# Substitutions in a minibinder against the glycine cleavage system H protein

Our target was the glycine cleavage system H protein: MNTPSNLKYAKSDEWFDPATGKVGITDFAQSQLSDIVFVEILVEEGEDITAGKPIASVESVKASAEIYAPASGKVSKVNQGVVEKPELINSDPFGEAWLIQLDGGTAGDLMDSSAYEADSASRAH

We began with this 72-residue minibinder: SRRRIMRLRERLLRAYEAAGSREEQIRALYDALYELAKAIYAYKKAGAPKEDIQMLKDIFEEVLEELRRLLA

Folding the sequences together gives this model.
């Protein structure tokens, strides 16, 4: 399982990149969900959001999940590429499958990669 | 349009019904889901009426429920 050390992680399985402002779901999350078949972004470019707000909805062949903002900030971009190709979440969760990008993102209560690995391992199946 | 969406539904149903095995059924449902997700994206991008987008979402949910049932 991949957990990049430069990212910050929420207990609800979102990642936040403080360097770029991008947000997505983790490799652990996509592995638990299985094949992602639908992504909907619930926020708009220009919107101010608060950490914990629902920002996306995903459907997999196993389950539906709500995705929550790991940071507060203004939505500068929404990734239409992942909406067009939901399977990118499975194949490239930290790269092409970012969901939104925040300007001035201020992290909420987030873990570093080591803490997240320990937390997610305790929840594995 | 509504008529075009119903033709899409009919084509997807026929492909599913033509499947000769559980594996082929599962593959047809996967293909249908990705095609429907693309259609929903394209309709939204084109500014289609909310009703048309909702029709596509309803079909998507129908197909997803069947796939989840087969995979259970």
């Amino acid at each position: 399982m991949n957990t990049p050390s430069n990212l910050k992680y929420a207990k609800s399985d979102e990642w936040f990149d403080p360097a770029t402002g991008k947000v997505g779901i983790t490799d652990f999350a996509q592995s638990q969900l299985s094949d992602i078949v639908f992504v909907e972004i619930l926020v708009e470019e220009g919107e101010d959001i608060t950490a914990g707000k629902p920002i996306a909805s995903v459907e997999s062949v196993k389950a539906s999940a709500e995705i929550y903002a790991p940071a507060s900030g203004k939505v500068s971009k929404v990734n239409q590429g992942v909406v067009e190709k939901p399977e990118l979440i499975n194949s490239d969760p930290f790269g092409e499958a970012w969901l939104i990008q925040l300007d001035g993102g201020t992290a909420g209560d987030l873990m570093d990669s080591s803490a997240y690995e320990a937390d997610s391992a305790s929840r594995a199946h | 349009s509504r008529r075009r969406i119903m033709r899409l539904r009919e084509r997807l149903l026929r492909a599913y019904e033509a499947a000769g095995s559980r594996e082929e059924q599962i593959r047809a449902l996967y293909d249908a889901l990705y095609e429907l997700a693309k259609a929903i994206y394209a309709y939204k991008k084109a500014g289609a009426p909310k009703e048309d987008i909702q029709m596509l979402k309803d079909i998507f949910e129908e197909v997803l429920e069947e796939l989840r049932r087969l995979l259970a």

The site combined hydrophobic target residues, V37 and F38 on a strand and V61 in a loop, with the acidic D35, E40, E59, E84 and E87. The binder met it with its second and third helices, and each substitution was made in the binder, on the running best. All the structures and outcomes you will hear about were computed, not measured.

## Trial 1: L12A

L12A outperformed the starting design in silico and became the running best. Position 12 lay in helix 1, where neither leucine nor alanine held any steady contact with the target. Elsewhere, the binder's Y41 gained a hydrogen bond to target E84, while its Y34 let go of target I36, V37 and E87. Perhaps the smaller side chain let the helices settle differently, but the contacts did not explain the gain.

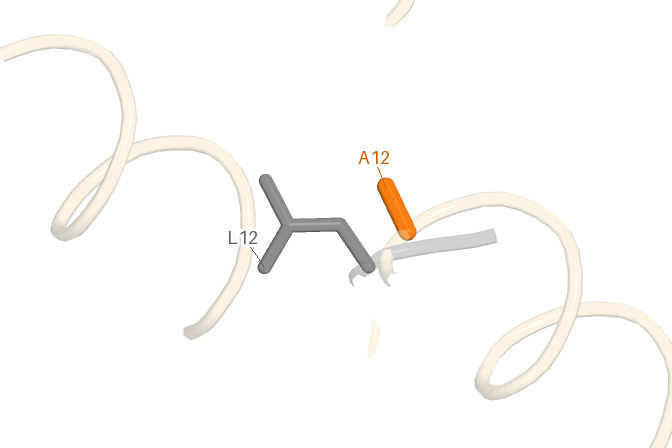
L12A, with no target residue near enough to draw; close-ups show the old side chain in gray, the new in orange and target residues in blue. The close-ups each come from a single predicted structure, whose polar contacts are dashed; a bond that most other predictions lack is treated as absent in the text.

## Trial 2: L64A

L64A underperformed the running best by a wide margin in silico. The leucine, in helix 3, had rested against target E59, and with alanine there was no reliable prediction of how the binder sat. Alanine keeps only a methyl group, so we might infer that it left a gap where leucine had fitted.

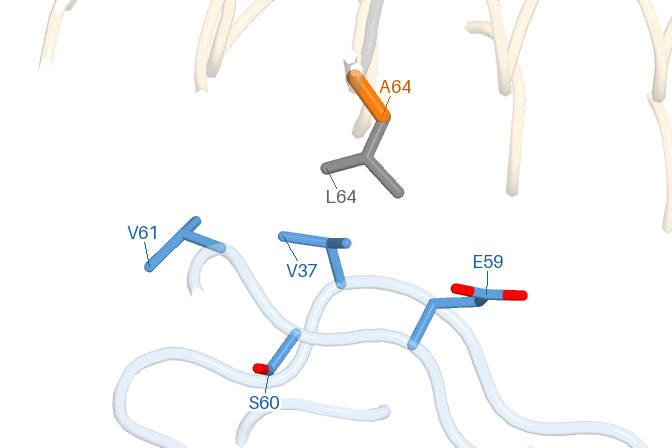
L64A, overlaid on the earlier design's pose, with target V37, E59, S60 and V61.

## Trial 3: L33Q

With L33Q, the design greatly underperformed in silico. L33, in helix 2, had lain against target V37, one hydrocarbon side chain on another. The glutamine variant found no dependable binding position. A plausible reason was that valine offers an amide no hydrogen-bonding partner to replace the water it gives up.

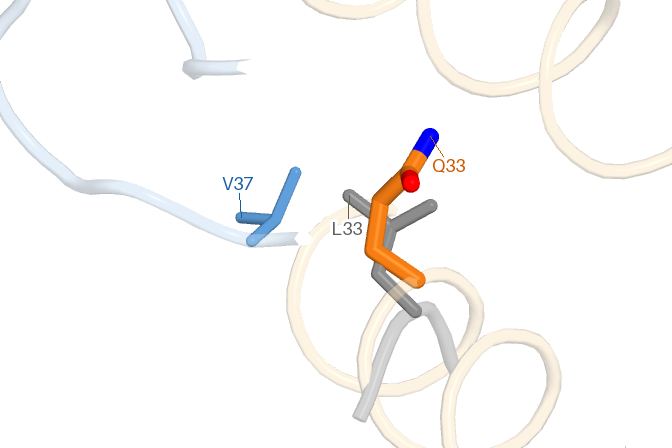
L33Q beside target V37.

## Trial 4: I40M and R68E

Together, I40M and R68E fell far short in silico, and the arrangement of the complex became uncertain. I40, in helix 2, had packed against target F38. R68, in helix 3, had formed a salt bridge with target E59, hydrogen-bonded to S64 and the backbone of S60 and A63, and leaned on V61 and A63. Reversing that charge was an obvious suspect, but this trial could not separate the two substitutions.

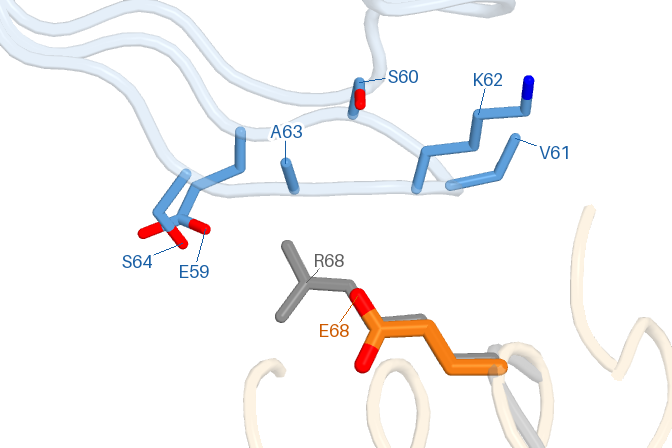
R68E, overlaid on the earlier design's pose, with target residues E59 through S64.

## Trial 5: I40L

I40L, on its own, underperformed badly in silico. That may surprise you, because leucine packed against target F38 just as isoleucine had. The two are isomers that branch at different carbons, so the precise shape may have mattered, though the contacts themselves offered no explanation.

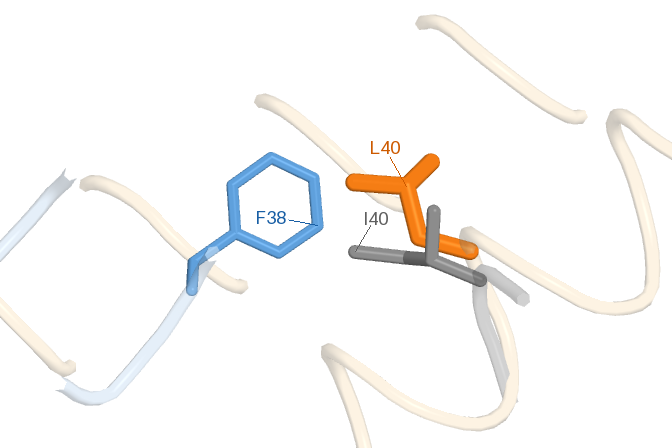
I40L beside target F38.

## Trial 6: F60I

Next came F60I, which heavily underperformed the running best in silico. The phenylalanine, in helix 3, had covered both V37 and F38 of the target. With isoleucine, the binder could not be placed with confidence. A smaller, branched side chain presumably could not replace a broad, flat ring across that patch.

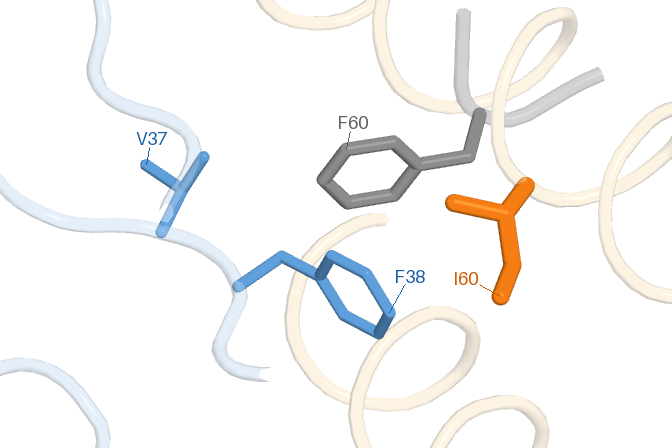
F60I with target V37 and F38.

## Trial 7: E61G

E61G performed about level with the running best in silico and was not kept. The binder's E61, in helix 3, had sat close to target E59, negative beside negative, while glycine made no lasting contact. Any relief from repulsion may have been small, or offset by glycine's tendency to loosen a helix.

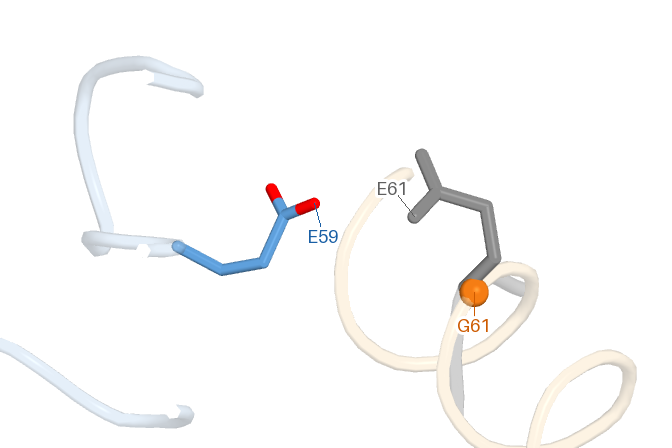
E61G near target E59.

## Trial 8: K57Y

For K57Y, the result in silico was a large underperformance. The lysine, in helix 3, had made a salt bridge with target E40. Tyrosine hydrogen-bonded to that same glutamate and also packed against target F38. So the new side chain found things to do, but they apparently did not make up for the lost positive charge.

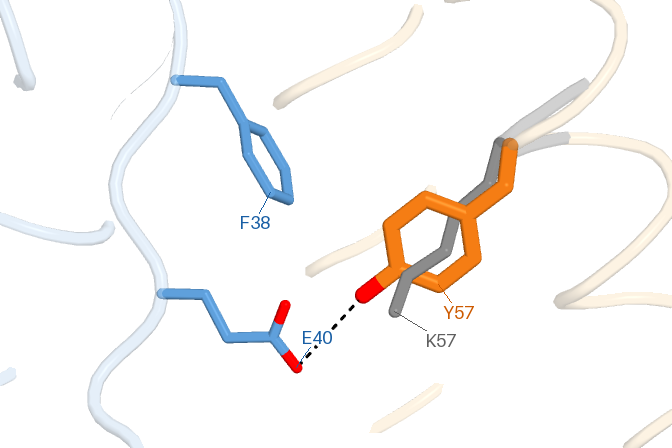
K57Y with target F38 and E40.

## Trial 9: Y30I and L33F

The pair Y30I and L33F underperformed severely in silico, leaving no trustworthy model of the complex. Both positions were in helix 2. Y30 had hydrogen-bonded to target D35 and packed against D35 and V61, while L33 had touched V37. Isoleucine lacked the hydroxyl, and phenylalanine added bulk. Either change, or both, could have been responsible.

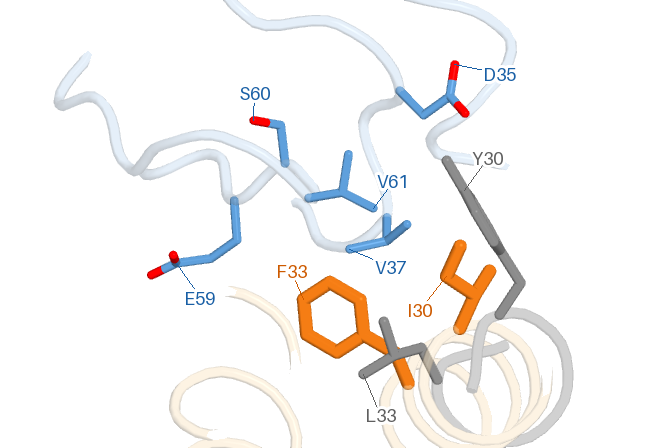
Y30I and L33F with target D35, V37, E59, S60 and V61.

## Trial 10: Y30N

Y30N also lagged far behind in silico. Where tyrosine had bonded to target D35 and packed on D35 and V61, asparagine only grazed those residues and V37. The binder's Y34 regained contact with target I36 and V37, but R68 slipped off target V61. Asparagine can donate hydrogen bonds, so the likely shortcoming was its reach and small surface.

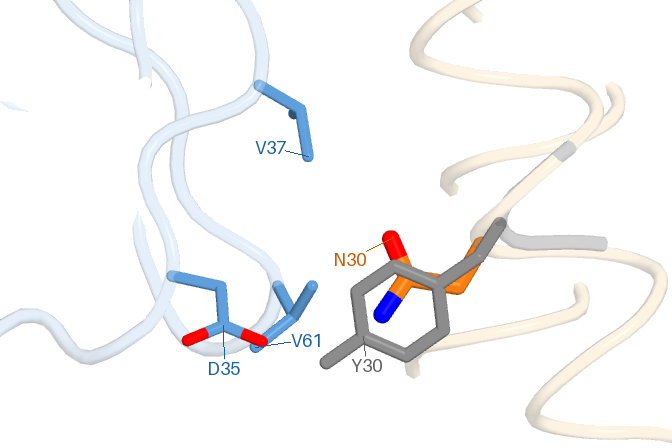
Y30N with target D35, V37 and V61.

## Trial 11: Y30R and F60L

Combining Y30R with F60L gave a design that strongly underperformed in silico. Arginine merely brushed target D35, despite their opposite charges, and reproduced none of tyrosine's grip. Leucine at 60 kept target F38 but lost V37. The binder's R68 also left target V61, and its E61 moved away from target E59. With both rings gone at once, we could not apportion the loss.

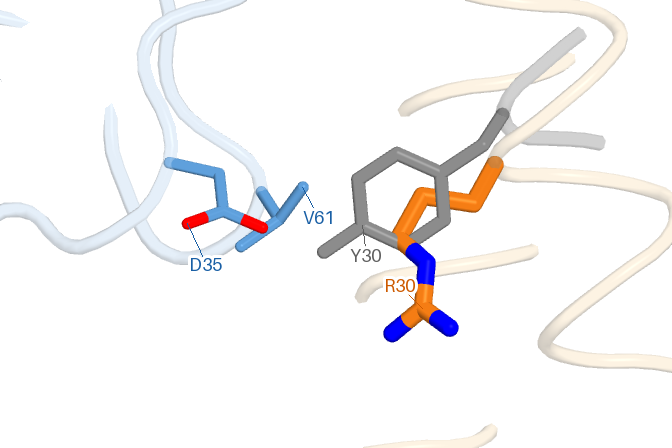
Y30R with target D35 and V61.

## Trial 12: A37R

A37R outperformed the running best in silico and took its place, joining L12A. The alanine, in helix 2, had scarcely reached target V37 and F38. Arginine hydrogen-bonded to the backbone of V37, packed against F38 and P86, and formed a salt bridge with E87. Nearby, the binder's L64 gained packing on target V37 as L33 lost it, and Y30 stopped packing on target D35.

Why might arginine suit this spot? Its long stem could lie along hydrophobic side chains, while its charged tip could reach a backbone carbonyl and an acid. It seemed to use space that alanine had left empty.

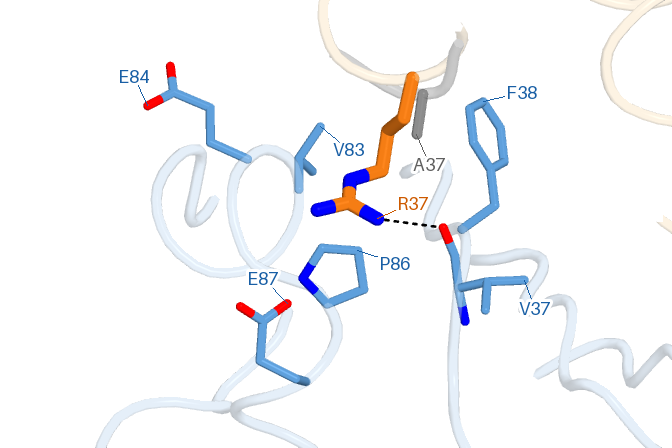
A37R with target V37, F38, V83, E84, P86 and E87.

## Trial 13: R68E

Taken alone, R68E drastically underperformed the new running best in silico, with no convincing placement on the target. Arginine had paired with target E59 and donated hydrogen bonds along the stretch from S60 to S64. Glutamate could not donate those bonds and would be expected to repel E59. This substitution might therefore have been enough to account for trial 4, although the effect of I40M remained unknown.

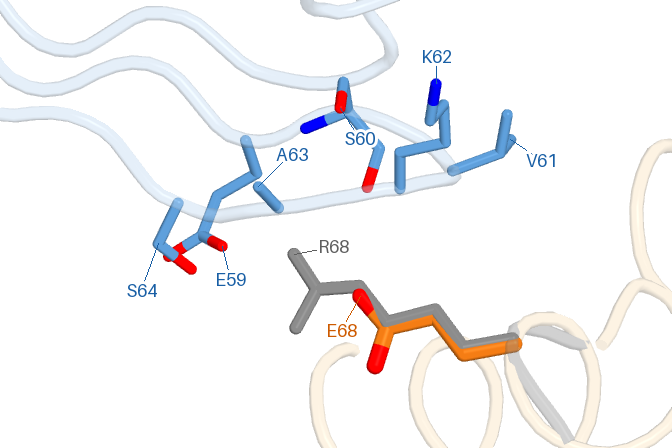
R68E, overlaid on the earlier design's pose, with target residues E59 through S64.

## Trial 14: F60M and L64I

F60M with L64I underperformed by a long way in silico. Isoleucine at 64 retained leucine's contacts with target V37 and E59, whereas methionine at 60 held F38 but lost V37. Elsewhere, the binder's L33 returned to target V37, R68 picked up target K62, and R37 lost its salt bridge to target E87. The reduced coverage at 60 echoed trial 11, but again the substitutions came as a pair.

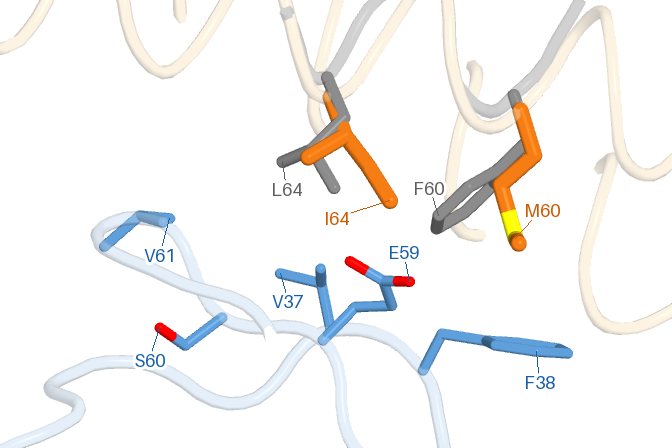
F60M and L64I with target V37, F38, E59, S60 and V61.

## Trial 15: L64W

In silico, L64W came out far below the running best. Leucine had nestled against target V37 and E59, and the tryptophan variant had no well-defined binding position. Recall that alanine had also fared very poorly here. The natural inference was a snug space, underfilled by a methyl group and overfilled by an indole.

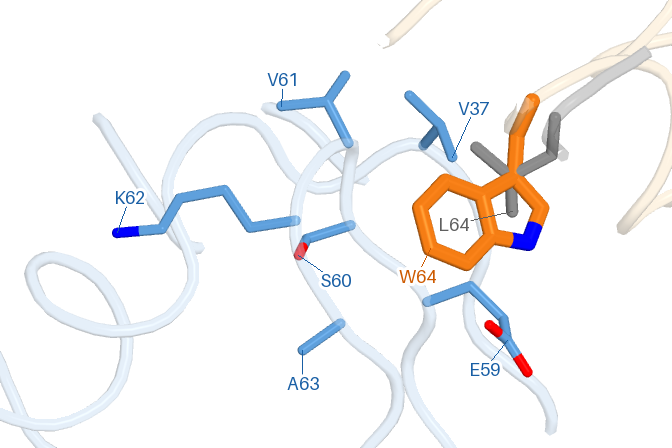
L64W with target V37 and residues E59 through A63.

## Trial 16: F60L

F60L by itself sharply underperformed in silico. Leucine stayed on target F38 but did not reach V37. The binder's L33 regained target V37, and R37 lost its salt bridge with target E87. This time position 60 was the only change, and together with F60I it suggested that being hydrophobic was not enough: the ring seemed necessary to span both target residues.

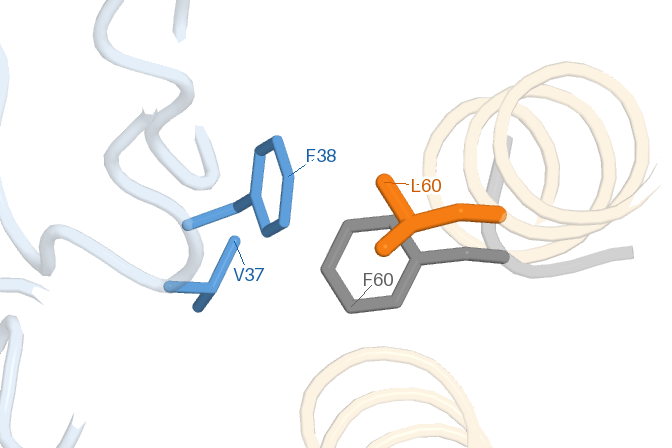
F60L with target V37 and F38.

## Trial 17: R37L

R37L led to a steep underperformance in silico, and the binder's position could no longer be predicted reliably. Arginine had combined packing on target F38 and P86 with bonds to the V37 backbone and E87. Leucine could offer only packing, which suggested that the polar tip was an important part of the fit.

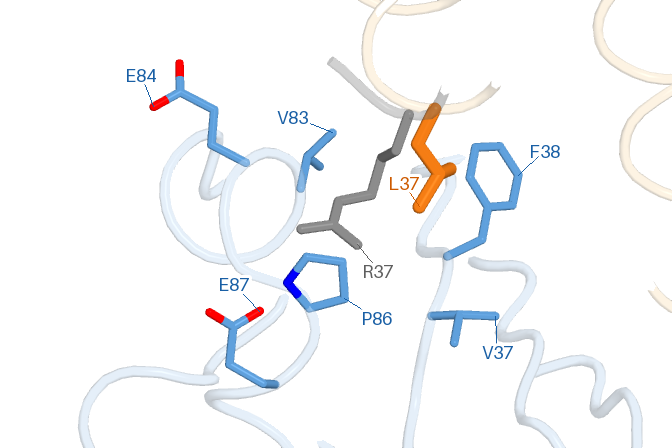
R37L with target V37, F38, V83, E84, P86 and E87.

## Trial 18: A15R and E61Q

A15R and E61Q together outperformed the running best in silico, and both were carried forward. Position 15, in helix 1, had no steady target contact before or after. Glutamine at 61 only skimmed target E59, removing the close pairing of like charges. The binder's Y30 and L33 recovered their packing on target D35 and V37, respectively, while R37 gave up its salt bridge to target E87.

Both substitutions made the binder more positive, which might suit an acidic target, and glutamine is kinder to a helix than the glycine of trial 7. Still, neither could be credited alone. Notice, too, that the E87 salt bridge appeared to be dispensable.

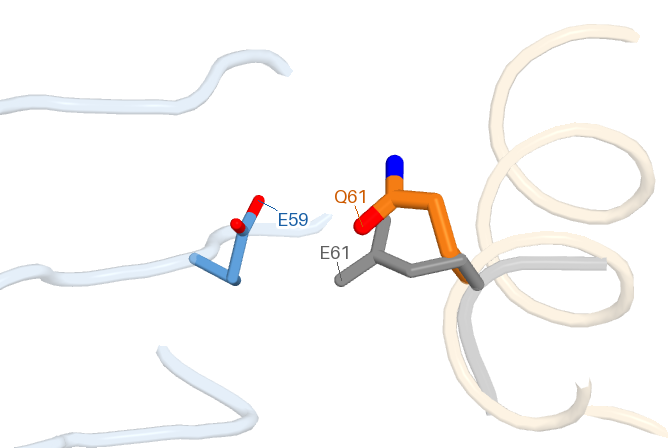
E61Q near target E59.

## Trial 19: R37W

R37W underperformed the running best by a large margin in silico. Tryptophan kept the packing on target F38 and P86, extended it to V83 and E84, and hydrogen-bonded to the V83 backbone. But arginine's bond to the target V37 backbone was gone, and the binder's L33 lost V37 as well. That backbone bond and the positive charge set arginine apart from alanine, leucine and tryptophan, so they may have mattered more than broader packing.

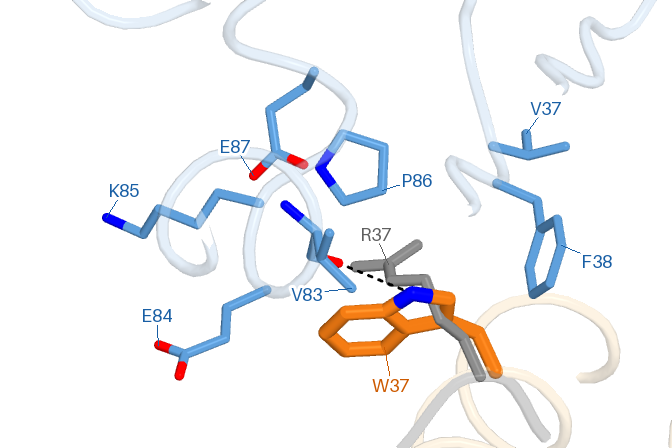
R37W with target V37, F38 and residues V83 through E87.

## The final design and what the target wanted

The overall best came from trial 18 and carried L12A, A15R, A37R and E61Q. It far outperformed the starting design in silico, and its interface was predicted with confidence.

Here is its sequence: SRRRIMRLRERALRRYEAAGSREEQIRALYDALYELRKAIYAYKKAGAPKEDIQMLKDIFQEVLEELRRLLA

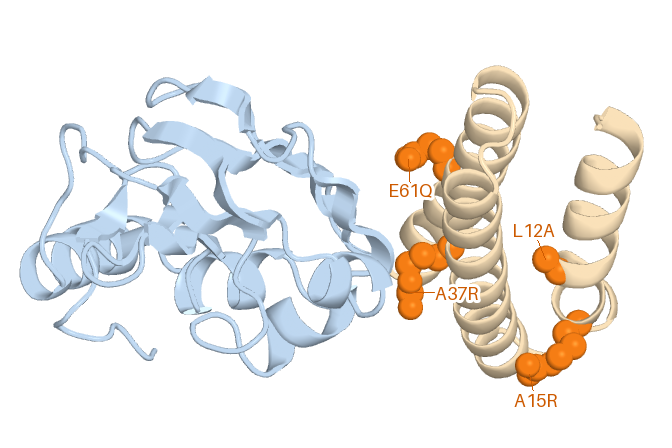
The final complex, with the target in pale blue, the binder in pale orange and the side chains that differ from the start as orange spheres.

So what should you take away? Over the target's V37 and F38, the predictions favored closely fitted hydrophobic side chains on the binder: a phenylalanine ring at 60, isoleucine at 40, and leucines at 33 and 64. They also favored tyrosine at 30, which could bond to target D35 while covering V61.

Around that patch, they favored long, positively charged side chains: R68 for target E59 and the adjoining loop, K57 for target E40, and R37 for the V37 backbone, with its stem against F38 and P86. The binder's Y41 on target E84, K44 on E40, and L67 and L71 on V61 completed the modelled interface, but were never varied. A neutral glutamine at 61 and a more positive helix 1 were favored only as a pair.

The predictions argued against an acid at 68, a polar residue at 33, a much smaller or larger one at 64, and trading away the positive charges at 37 and 57, even for extra packing. Above all, they warned against assuming that similar hydrophobic side chains were interchangeable, since even leucine was a poor stand-in at 40 and 60.